The starting design was an antibody Fv modelled against a DUF1569 domain-containing protein from Acidobacteriaceae, with both chains resting on a mostly helical patch. Every structure and binding effect described here was predicted by computer, and none was measured in a lab.

Target sequence: MRNLFEAAAVEEVKRRIARLRPDSERLWGEMSPAQALAHLSAQFEMIAGRTFPPRSMPGRLFGRLAKSILMSEKPIRRNMPTDKELIVNDDRDFDTERQKLQGMIDCFAENGPAGCTKHPHSFLGPLTPEEWARLMYKHVDHHLQQFGV

Starting design: VH: EVQLQESGPSLVKPSQTLSLTCSVTGDYYSILHLSWIRKFPGNKLEYMGYINFFGVTSYHPSLKSRISITRDTSKNQYYLQLNSVTTEDTATYYCASTFRGVWGAGTTVTVSS VL: DIVLTQSPATLSVTPGDSVSLSCRASQSVSSSLHWYQQKSHESPRLLIKYASFLLSGIPSRFSGSGSGTDFTLSINSVETEDFGMYFCQQNSQTPYTFGGGTKLEIK

A model of the two together, with the target as the first chain:
Amino acid sequence: MRNLFEAAAVEEVKRRIARLRPDSERLWGEMSPAQALAHLSAQFEMIAGRTFPPRSMPGRLFGRLAKSILMSEKPIRRNMPTDKELIVNDDRDFDTERQKLQGMIDCFAENGPAGCTKHPHSFLGPLTPEEWARLMYKHVDHHLQQFGV
Amino acid sequence: EVQLQESGPSLVKPSQTLSLTCSVTGDYYSILHLSWIRKFPGNKLEYMGYINFFGVTSYHPSLKSRISITRDTSKNQYYLQLNSVTTEDTATYYCASTFRGVWGAGTTVTVSS
Amino acid sequence: DIVLTQSPATLSVTPGDSVSLSCRASQSVSSSLHWYQQKSHESPRLLIKYASFLLSGIPSRFSGSGSGTDFTLSINSVETEDFGMYFCQQNSQTPYTFGGGTKLEIK
């Protein structure tokens, strides 16, 4: 299982992000490419300890099962519910969001395990740094596949 | 490509505050994970701390009472302040985006009366 | 604090020799171990990140291996430009720490 503490995985996802375009065709879901980039950036903010979402009731009930699936080789299911509160960006905002996400991925890897939040994931509960790195690889990969990259 | 350059005084008196600036130029995102590292006489390196992309800082525990790392993203500048310096703070100071492999040229600071 | 112990402290070689530099961590850093070169009057230069990933632009004669506590930087056929200091660094736990360095010098 690849994770974002692996330099090869970081370079892979950065290459794929570089191929994303503001008009990339969406294979599923309802987010635009810019919205997906901003959504991923918000998740990196959480991992860096900038946000502290409370534990959700579905997470308290199903989080251990979901965590077990996350640690498997199985991909994240398509069309999972997602937060749509992110601001929609124009073409200039797309380029900014792409560059921003690439910088956040570099920051995650440079911080290493020591830089991961100690706050539990709102749905999955407590995660180790390695589990955070795996989660973030799977989430980035999921949204890149969503746009055929 | 990203370029980093340190600037500030080369001589600081004991008990004063050492203030350094790291200026960022080139083809880059405006916000970096930016580290300050120093090299003592005798080739020993110390990771002093960082300010990450999100503005979260981490400092070496031995420096925590005296160090401040800040930034001004509108100027693409990062700052190091080290209070109450002694001769033991004499070193070459670097700013770096270490995962990208980008380091400033370094600036040598002597702490002397 | 995680202590990184580098050995040997000094390694004297002739150009063309192959060498291995050791970095041992006082506790596991998994693969969060990075290698730098610093030549006289230059800034440190990142060679390898996360134990084994060779940065673009670094000659292929450099390689890294190891996980956990024992790590090795290998130079296959040392060239005259390779002499200088070599440091390992970990980002598994704060504070991040450097090893004491290995000086690679001409015999």

Heavy and light chain residues carry the prefixes H: and L:, and unprefixed residues belong to the target. Numbering runs sequentially along each chain.

At the centre, H:His33, H:Thr98, H:Phe99, L:Tyr50, L:Asn91 and L:Tyr96 made hydrogen bonds to the target's Ala109, Glu110 and Asn111. On one flank, H:Phe53 and H:Phe54 lay against the surface around Met104. On the other, L:Lys49 and L:Phe53 met the helix carrying Ala7 and Glu11. This design was the current lead as the trials began.

Trial 1 changed H:threonine 98 to isoleucine in CDR-H3, where the threonine hydrogen-bonded to Glu110 through both side chain and backbone. Once isoleucine was in the sequence, predicted affinity was lower. No reliable bound structure emerged, but isoleucine has no hydroxyl, so Glu110 probably lost a polar partner.

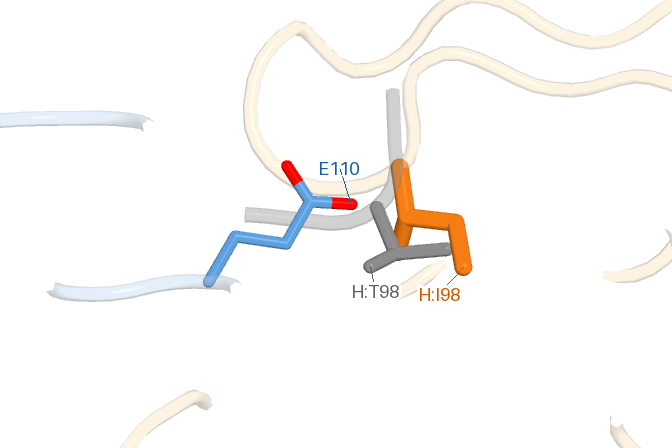
H:threonine 98 to isoleucine beside Glu110, with the old side chain in gray, the new one in orange and the target in blue. These views use one predicted model apiece and draw its polar contacts as dashes; only those that persist from model to model count as bonds in the text.

Trial 2 combined H:asparagine 52 to alanine, H:phenylalanine 53 to histidine and L:tyrosine 50 to methionine. In CDR-H2, the asparagine touched Cys107, and the phenylalanine covered Lys100, Gly103, Met104 and Cys107. The CDR-L2 tyrosine lay against Phe5 and Ala109 and hydrogen-bonded to the Ala109 backbone. According to the prediction, these edits made the binder much worse at holding the target. Its placement was uncertain, and the loss of either nonpolar contact or the tyrosine's bond could have contributed.

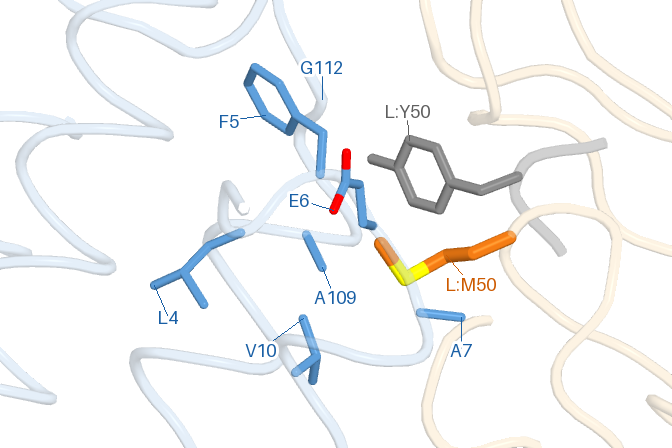
L:tyrosine 50 to methionine, near Phe5, Ala7 and Ala109.

Trial 3 tried H:phenylalanine 53 to histidine again, with H:phenylalanine 54 to arginine and L:tyrosine 50 to isoleucine. H:Phe54 had nestled among Glu45, Ala48, Arg50 and Met104, its backbone bonded to Arg50. In summary, the set was a large predicted setback, with no dependable pose. Arginine might have been repelled by Arg50, though its effect could not be separated from the others.

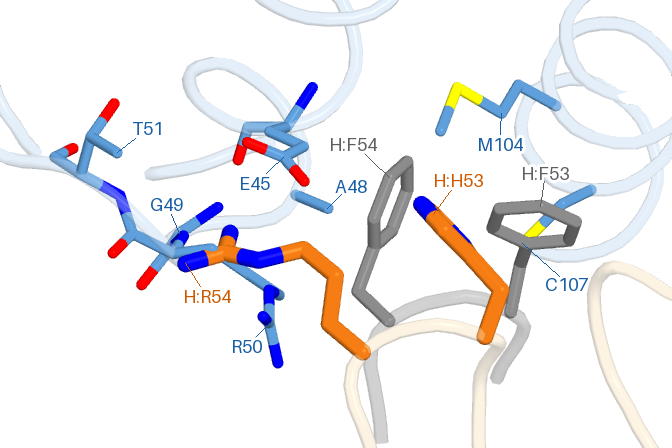
H:phenylalanine 54 to arginine and H:phenylalanine 53 to histidine, overlaid on the earlier pose near Glu45, Arg50 and Met104.

Trial 4 made a single edit, L:tyrosine 50 to phenylalanine, at the ring touching Phe5 and Ala109. Afterwards, the binder showed a large loss in computed affinity relative to the current lead and could not be placed with confidence. Only the hydroxyl had been removed, which suggested that its hydrogen bond to the Ala109 backbone was an important anchor.

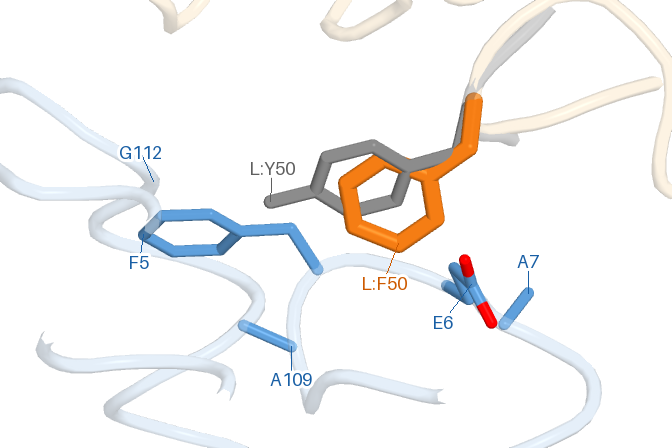
L:tyrosine 50 to phenylalanine, overlaid on the earlier pose near Phe5 and Ala109.

Trial 5 moved to CDR-H2 and changed H:tyrosine 50 to glutamate. This tyrosine only grazed Asn111. With glutamate in place, predicted affinity was far lower, and the binding geometry was unresolved. So faint a contact did not explain the drop, although an added negative charge may have been unwelcome in a site that received Glu110.

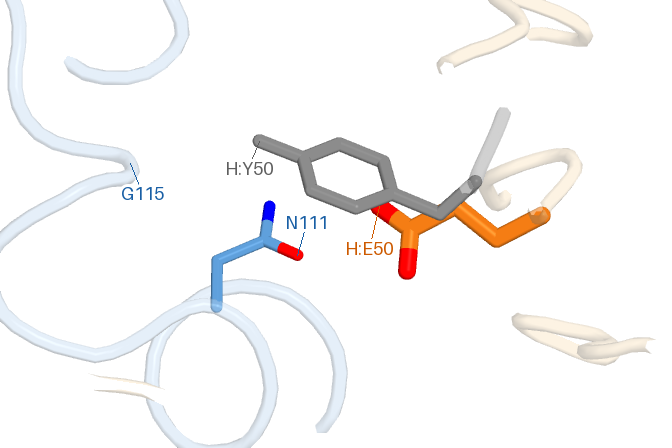
H:tyrosine 50 to glutamate, with Asn111 and Gly115.

Trial 6 brought together H:leucine 32 to phenylalanine in CDR-H1, L:serine 31 to asparagine in CDR-L1 and L:serine 92 to tyrosine in CDR-L3. The first two positions had no steady target contact, while L:Ser92 bonded backbone to backbone with Ala114. The prediction had this binder holding the target better, and it became the current lead.

H:Phe32 now rested on Lys100 and Gly103, where glycine's lack of a side chain plausibly left room for a ring. L:Asn31 reached the Phe5 backbone with a hydrogen bond. L:Tyr92 kept the Ala114 bond and leaned on Pro113, a common pairing of aromatic ring and proline. Elsewhere, H:His33 gained a bond to Glu110, while H:Phe53 let go of Gly103 and Cys107, and H:Phe99 of Val10. Each edit added contact, so none could claim the credit alone.

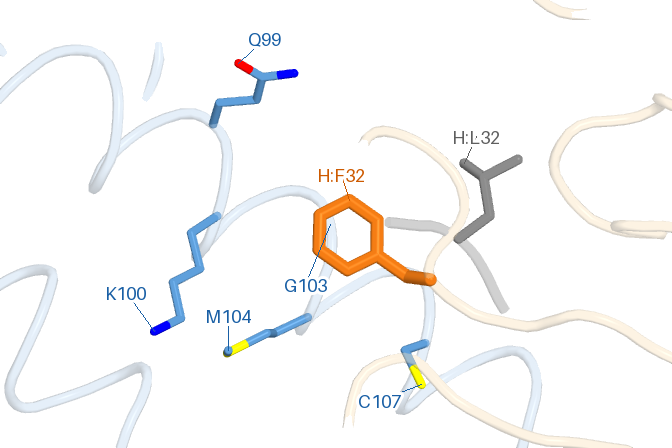
H:leucine 32 to phenylalanine, near Gln99, Lys100 and Gly103.

Trial 7 changed H:phenylalanine 99 to leucine in that new lead. This CDR-H3 residue sat against Ala109 and Glu110, with a backbone hydrogen bond to the latter. The computed verdict was a major setback. Leucine kept its hold on Glu110 but no longer reached Ala109. H:Ser97 gained a bond to Glu110, and H:Val56 lost touch with Arg50. A smaller, branched side chain apparently could not cover what the flat ring had.

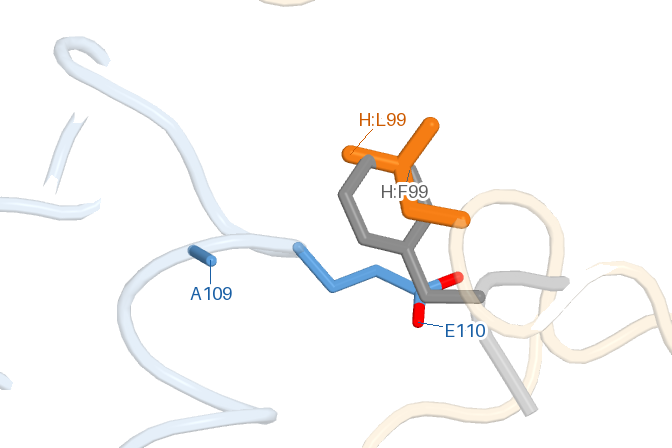
H:phenylalanine 99 to leucine, beside Ala109 and Glu110.

Trial 8 repeated L:tyrosine 50 to phenylalanine in the current lead, where the tyrosine still touched Phe5 and bonded to Ala109. After the edit, the binder showed a steep loss in predicted affinity and again had no trustworthy pose. The contacts added in trial 6 seemingly could not stand in for the hydroxyl.

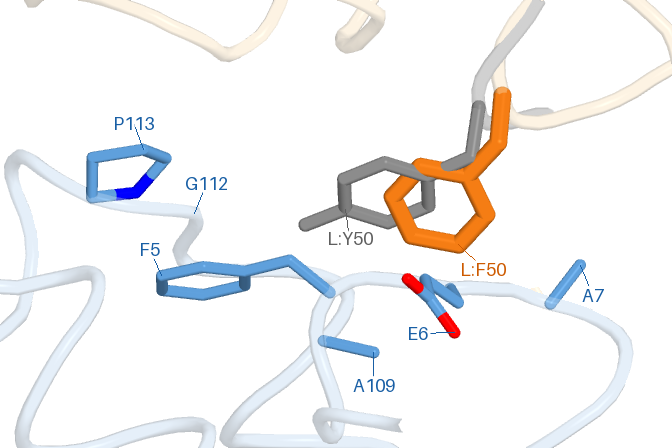
L:tyrosine 50 to phenylalanine, with Phe5, Ala109 and Pro113.

Trial 9 changed H:phenylalanine 99 to arginine, replacing the ring on Ala109 and Glu110. Once arginine was there, modelled affinity was much lower, and no convincing complex formed. A positive charge might seem a natural match for Glu110, but this spot appeared to prefer a broad, rigid surface.

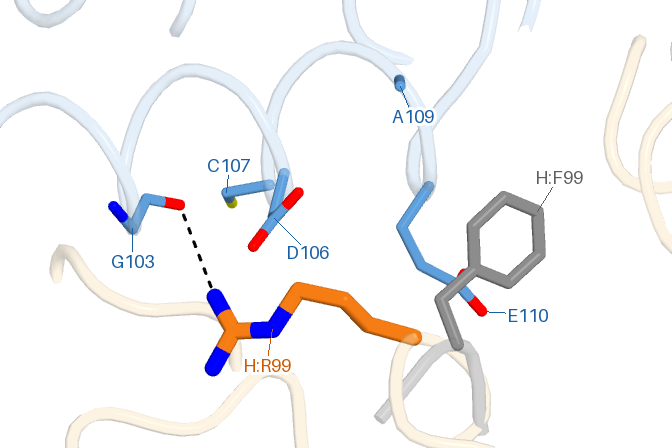
H:phenylalanine 99 to arginine, near Asp106, Ala109 and Glu110.

Trial 10 combined H:serine 35 to glutamine, H:tyrosine 50 to isoleucine and L:tyrosine 92 to asparagine. The CDR-H1 serine brushed Glu110, H:Tyr50 by now rested on Asn111, and L:Tyr92 touched Pro113 and bonded to Ala114. By the prediction, the binder became far worse at holding the target, with no clear placement. Removing the rings or crowding Glu110 could each have been responsible.

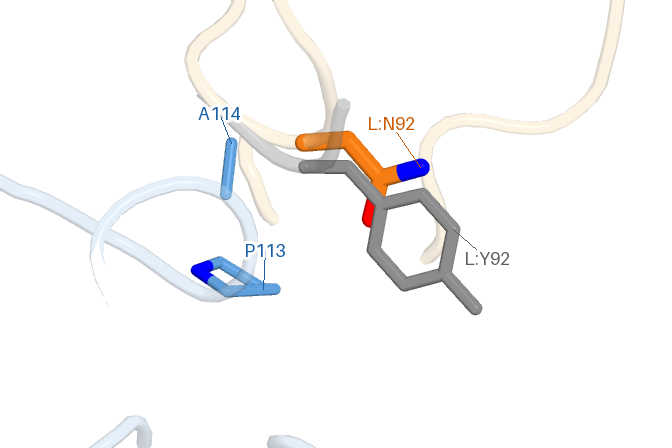
L:tyrosine 92 to asparagine, beside Pro113 and Ala114.

Trial 11 changed L:lysine 49 to leucine, at a framework position that touched Ala7 and formed a salt bridge with Glu11. The edit amounted to a predicted setback. Leucine preserved the Ala7 contact but could not pair with Glu11, and L:Tyr96 slipped off Ala114. The missing charge pair was the likeliest cause.

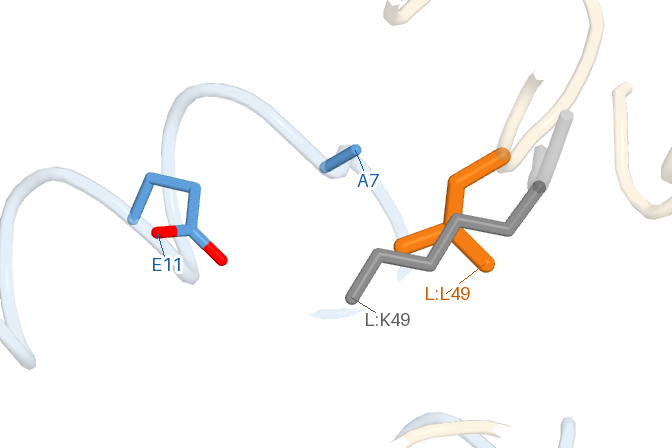
L:lysine 49 to leucine, beside Ala7 and Glu11.

Trial 12 changed H:histidine 33 to serine, H:phenylalanine 54 to leucine and L:phenylalanine 53 to leucine. The CDR-H1 histidine touched Cys107 and bonded to Glu110 and Asn111. H:Phe54 met Glu45, Arg50 and Met104, while L:Phe53 in CDR-L2 covered Ala7 and Glu11. After these edits, expected affinity fell far below that of the current lead. The pose was too uncertain to read, but every replacement was smaller, so gaps may have opened across the interface.

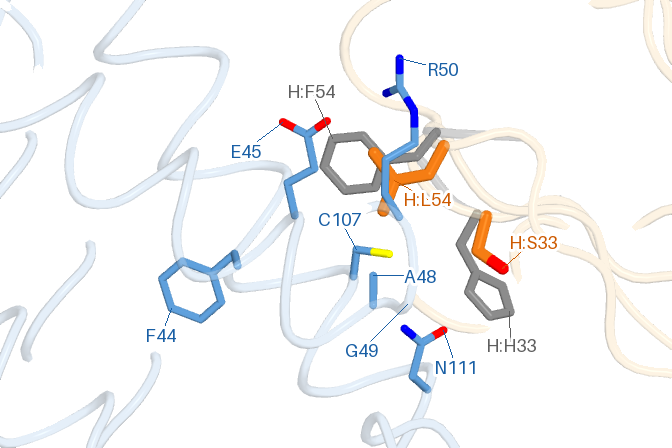
H:phenylalanine 54 to leucine and H:histidine 33 to serine, overlaid on the earlier pose near Glu45, Arg50, Cys107 and Asn111.

Trial 13 joined H:phenylalanine 32 to lysine, H:phenylalanine 99 to arginine and L:tyrosine 96 to leucine. H:Phe32 lay on Lys100 and Gly103, and H:Phe99 on Ala109 and Glu110. The CDR-L3 tyrosine touched Ala114 and bonded to the Asn111 backbone. With these edits in the sequence, predicted affinity was lower.

H:Lys32 shifted to Cys107 and Glu110, and H:Arg99 also touched Glu110, yet neither formed a salt bridge. L:Leu96 merely skimmed Ala114. H:His33 still touched Asn111 but lost its hydrogen bonds, while CDR-H2 picked up contacts with Ala48 and Gly49. Those additions probably failed to repay the bonds lost at the centre.

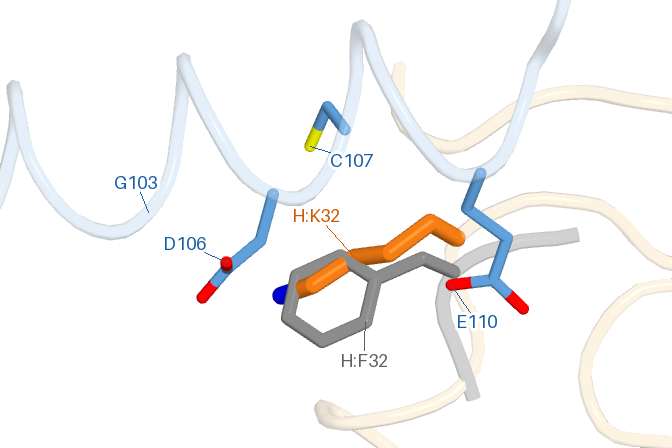
H:phenylalanine 32 to lysine, with the earlier binder overlaid on the new pose near Gly103, Cys107 and Glu110.

Trial 14 changed H:phenylalanine 99 to tryptophan, again at the position facing Ala109 and Glu110. In summary, this was a predicted improvement, and the variant became the current lead. Tryptophan lay against both residues, although the backbone bonds from H:Thr98 and the edited residue to Glu110 disappeared. Its broader ring may have covered the same patch more fully, which would fit the poor showing of leucine and arginine.

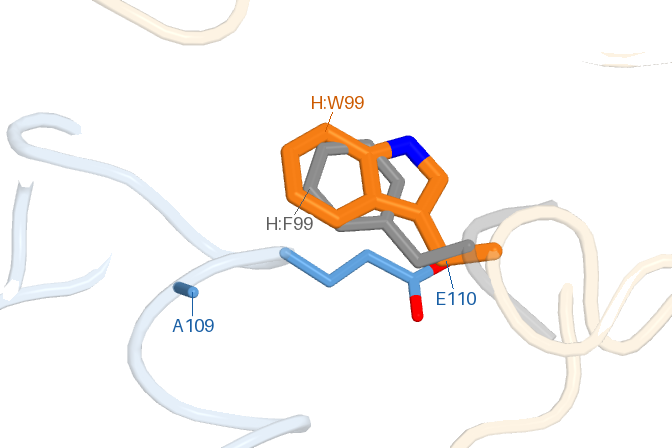
H:phenylalanine 99 to tryptophan, beside Ala109 and Glu110.

Trial 15 combined H:histidine 33 to leucine, H:threonine 98 to leucine and L:phenylalanine 53 to serine. The histidine and threonine both bonded to Glu110, the histidine also engaged Cys107 and Asn111, and the phenylalanine covered Ala7, Ala8 and Glu11. Afterwards, the binder showed a large loss in computed affinity. H:Leu33 touched Glu110 and Asn111 without bonding, H:Leu98 offered Glu110 only a backbone bond, and L:Ser53 scarcely reached Ala7. Surrounding a charged glutamate with oily side chains was probably costly, though the lost ring could also have mattered.

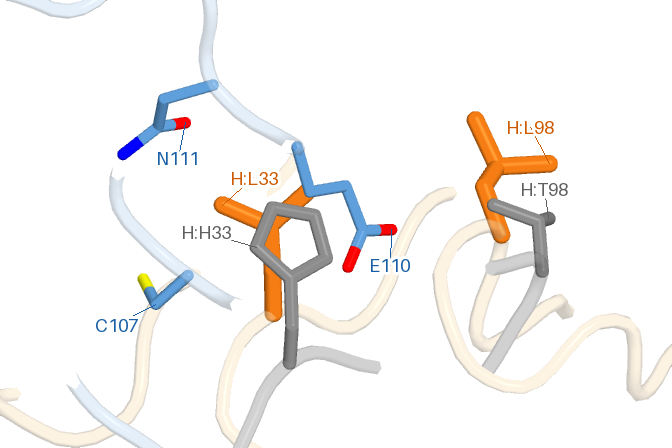
H:histidine 33 to leucine and H:threonine 98 to leucine, with Cys107, Glu110 and Asn111.

Trial 16 changed H:asparagine 52 to valine, at a position that now made only glancing contact with Ala48 and Cys107. Once valine was in the sequence, predicted affinity was higher, and the edit was kept. Valine itself just brushed Asn111. However, H:Phe53 gained contact with Lys100 and Met104, and H:Phe54 traded Lys100 for Ala48. The benefit was therefore probably indirect, with valine helping to position the neighbouring rings.

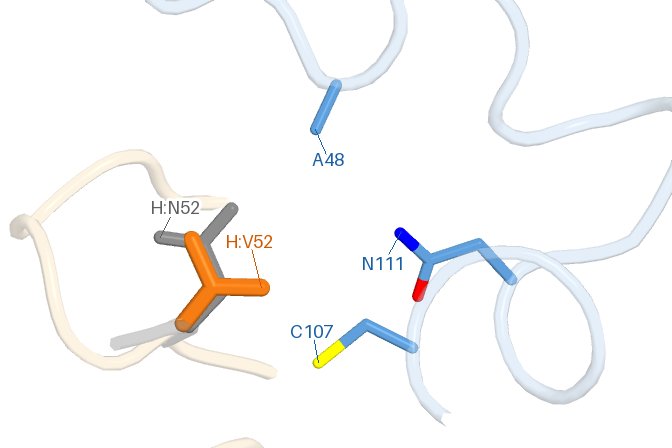
H:asparagine 52 to valine, near Ala48, Cys107 and Asn111.

That design was the best overall, with a confidently modelled interface and far better predicted binding than the start. It carried H:Phe32, L:Asn31 and L:Tyr92 from trial 6, H:Trp99 from trial 14 and H:Val52 from trial 16.

Final design: VH: EVQLQESGPSLVKPSQTLSLTCSVTGDYYSIFHLSWIRKFPGNKLEYMGYIVFFGVTSYHPSLKSRISITRDTSKNQYYLQLNSVTTEDTATYYCASTWRGVWGAGTTVTVSS VL: DIVLTQSPATLSVTPGDSVSLSCRASQSVSNSLHWYQQKSHESPRLLIKYASFLLSGIPSRFSGSGSGTDFTLSINSVETEDFGMYFCQQNYQTPYTFGGGTKLEIK

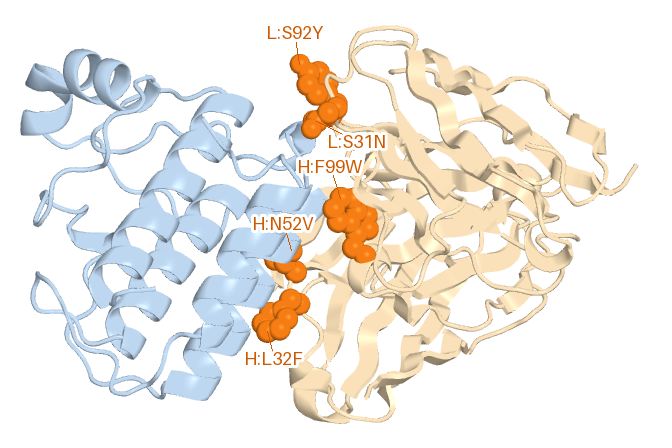
The whole final complex, with the target in pale blue, the binder in pale orange and the side chains that differ from the start as orange spheres.

For this target, the predictions favored a hydrogen-bonding centre surrounded by aromatic rings. H:His33 and H:Thr98 supplied polar partners for Glu110, while L:Tyr50, L:Asn91 and L:Tyr96 bonded to the backbone from Ala109 to Asn111. Single edits gave the clearest preferences: a hydroxyl at L:Tyr50 and H:Thr98, a large aromatic at H:Trp99, a positive charge at L:Lys49 facing Glu11, and a small nonpolar side chain at H:Val52.

Around the rim, the favored design had rings at H:Phe32, H:Phe53, H:Phe54, L:Phe53 and L:Tyr92, plus an amide at L:Asn31, though these positions were only tested in groups. The predictions argued against shrinking those rings, putting an acid in place of H:Tyr50, stripping Glu110 of its hydrogen-bond partners, or trading the aromatic beside it for arginine simply because the charges looked complementary.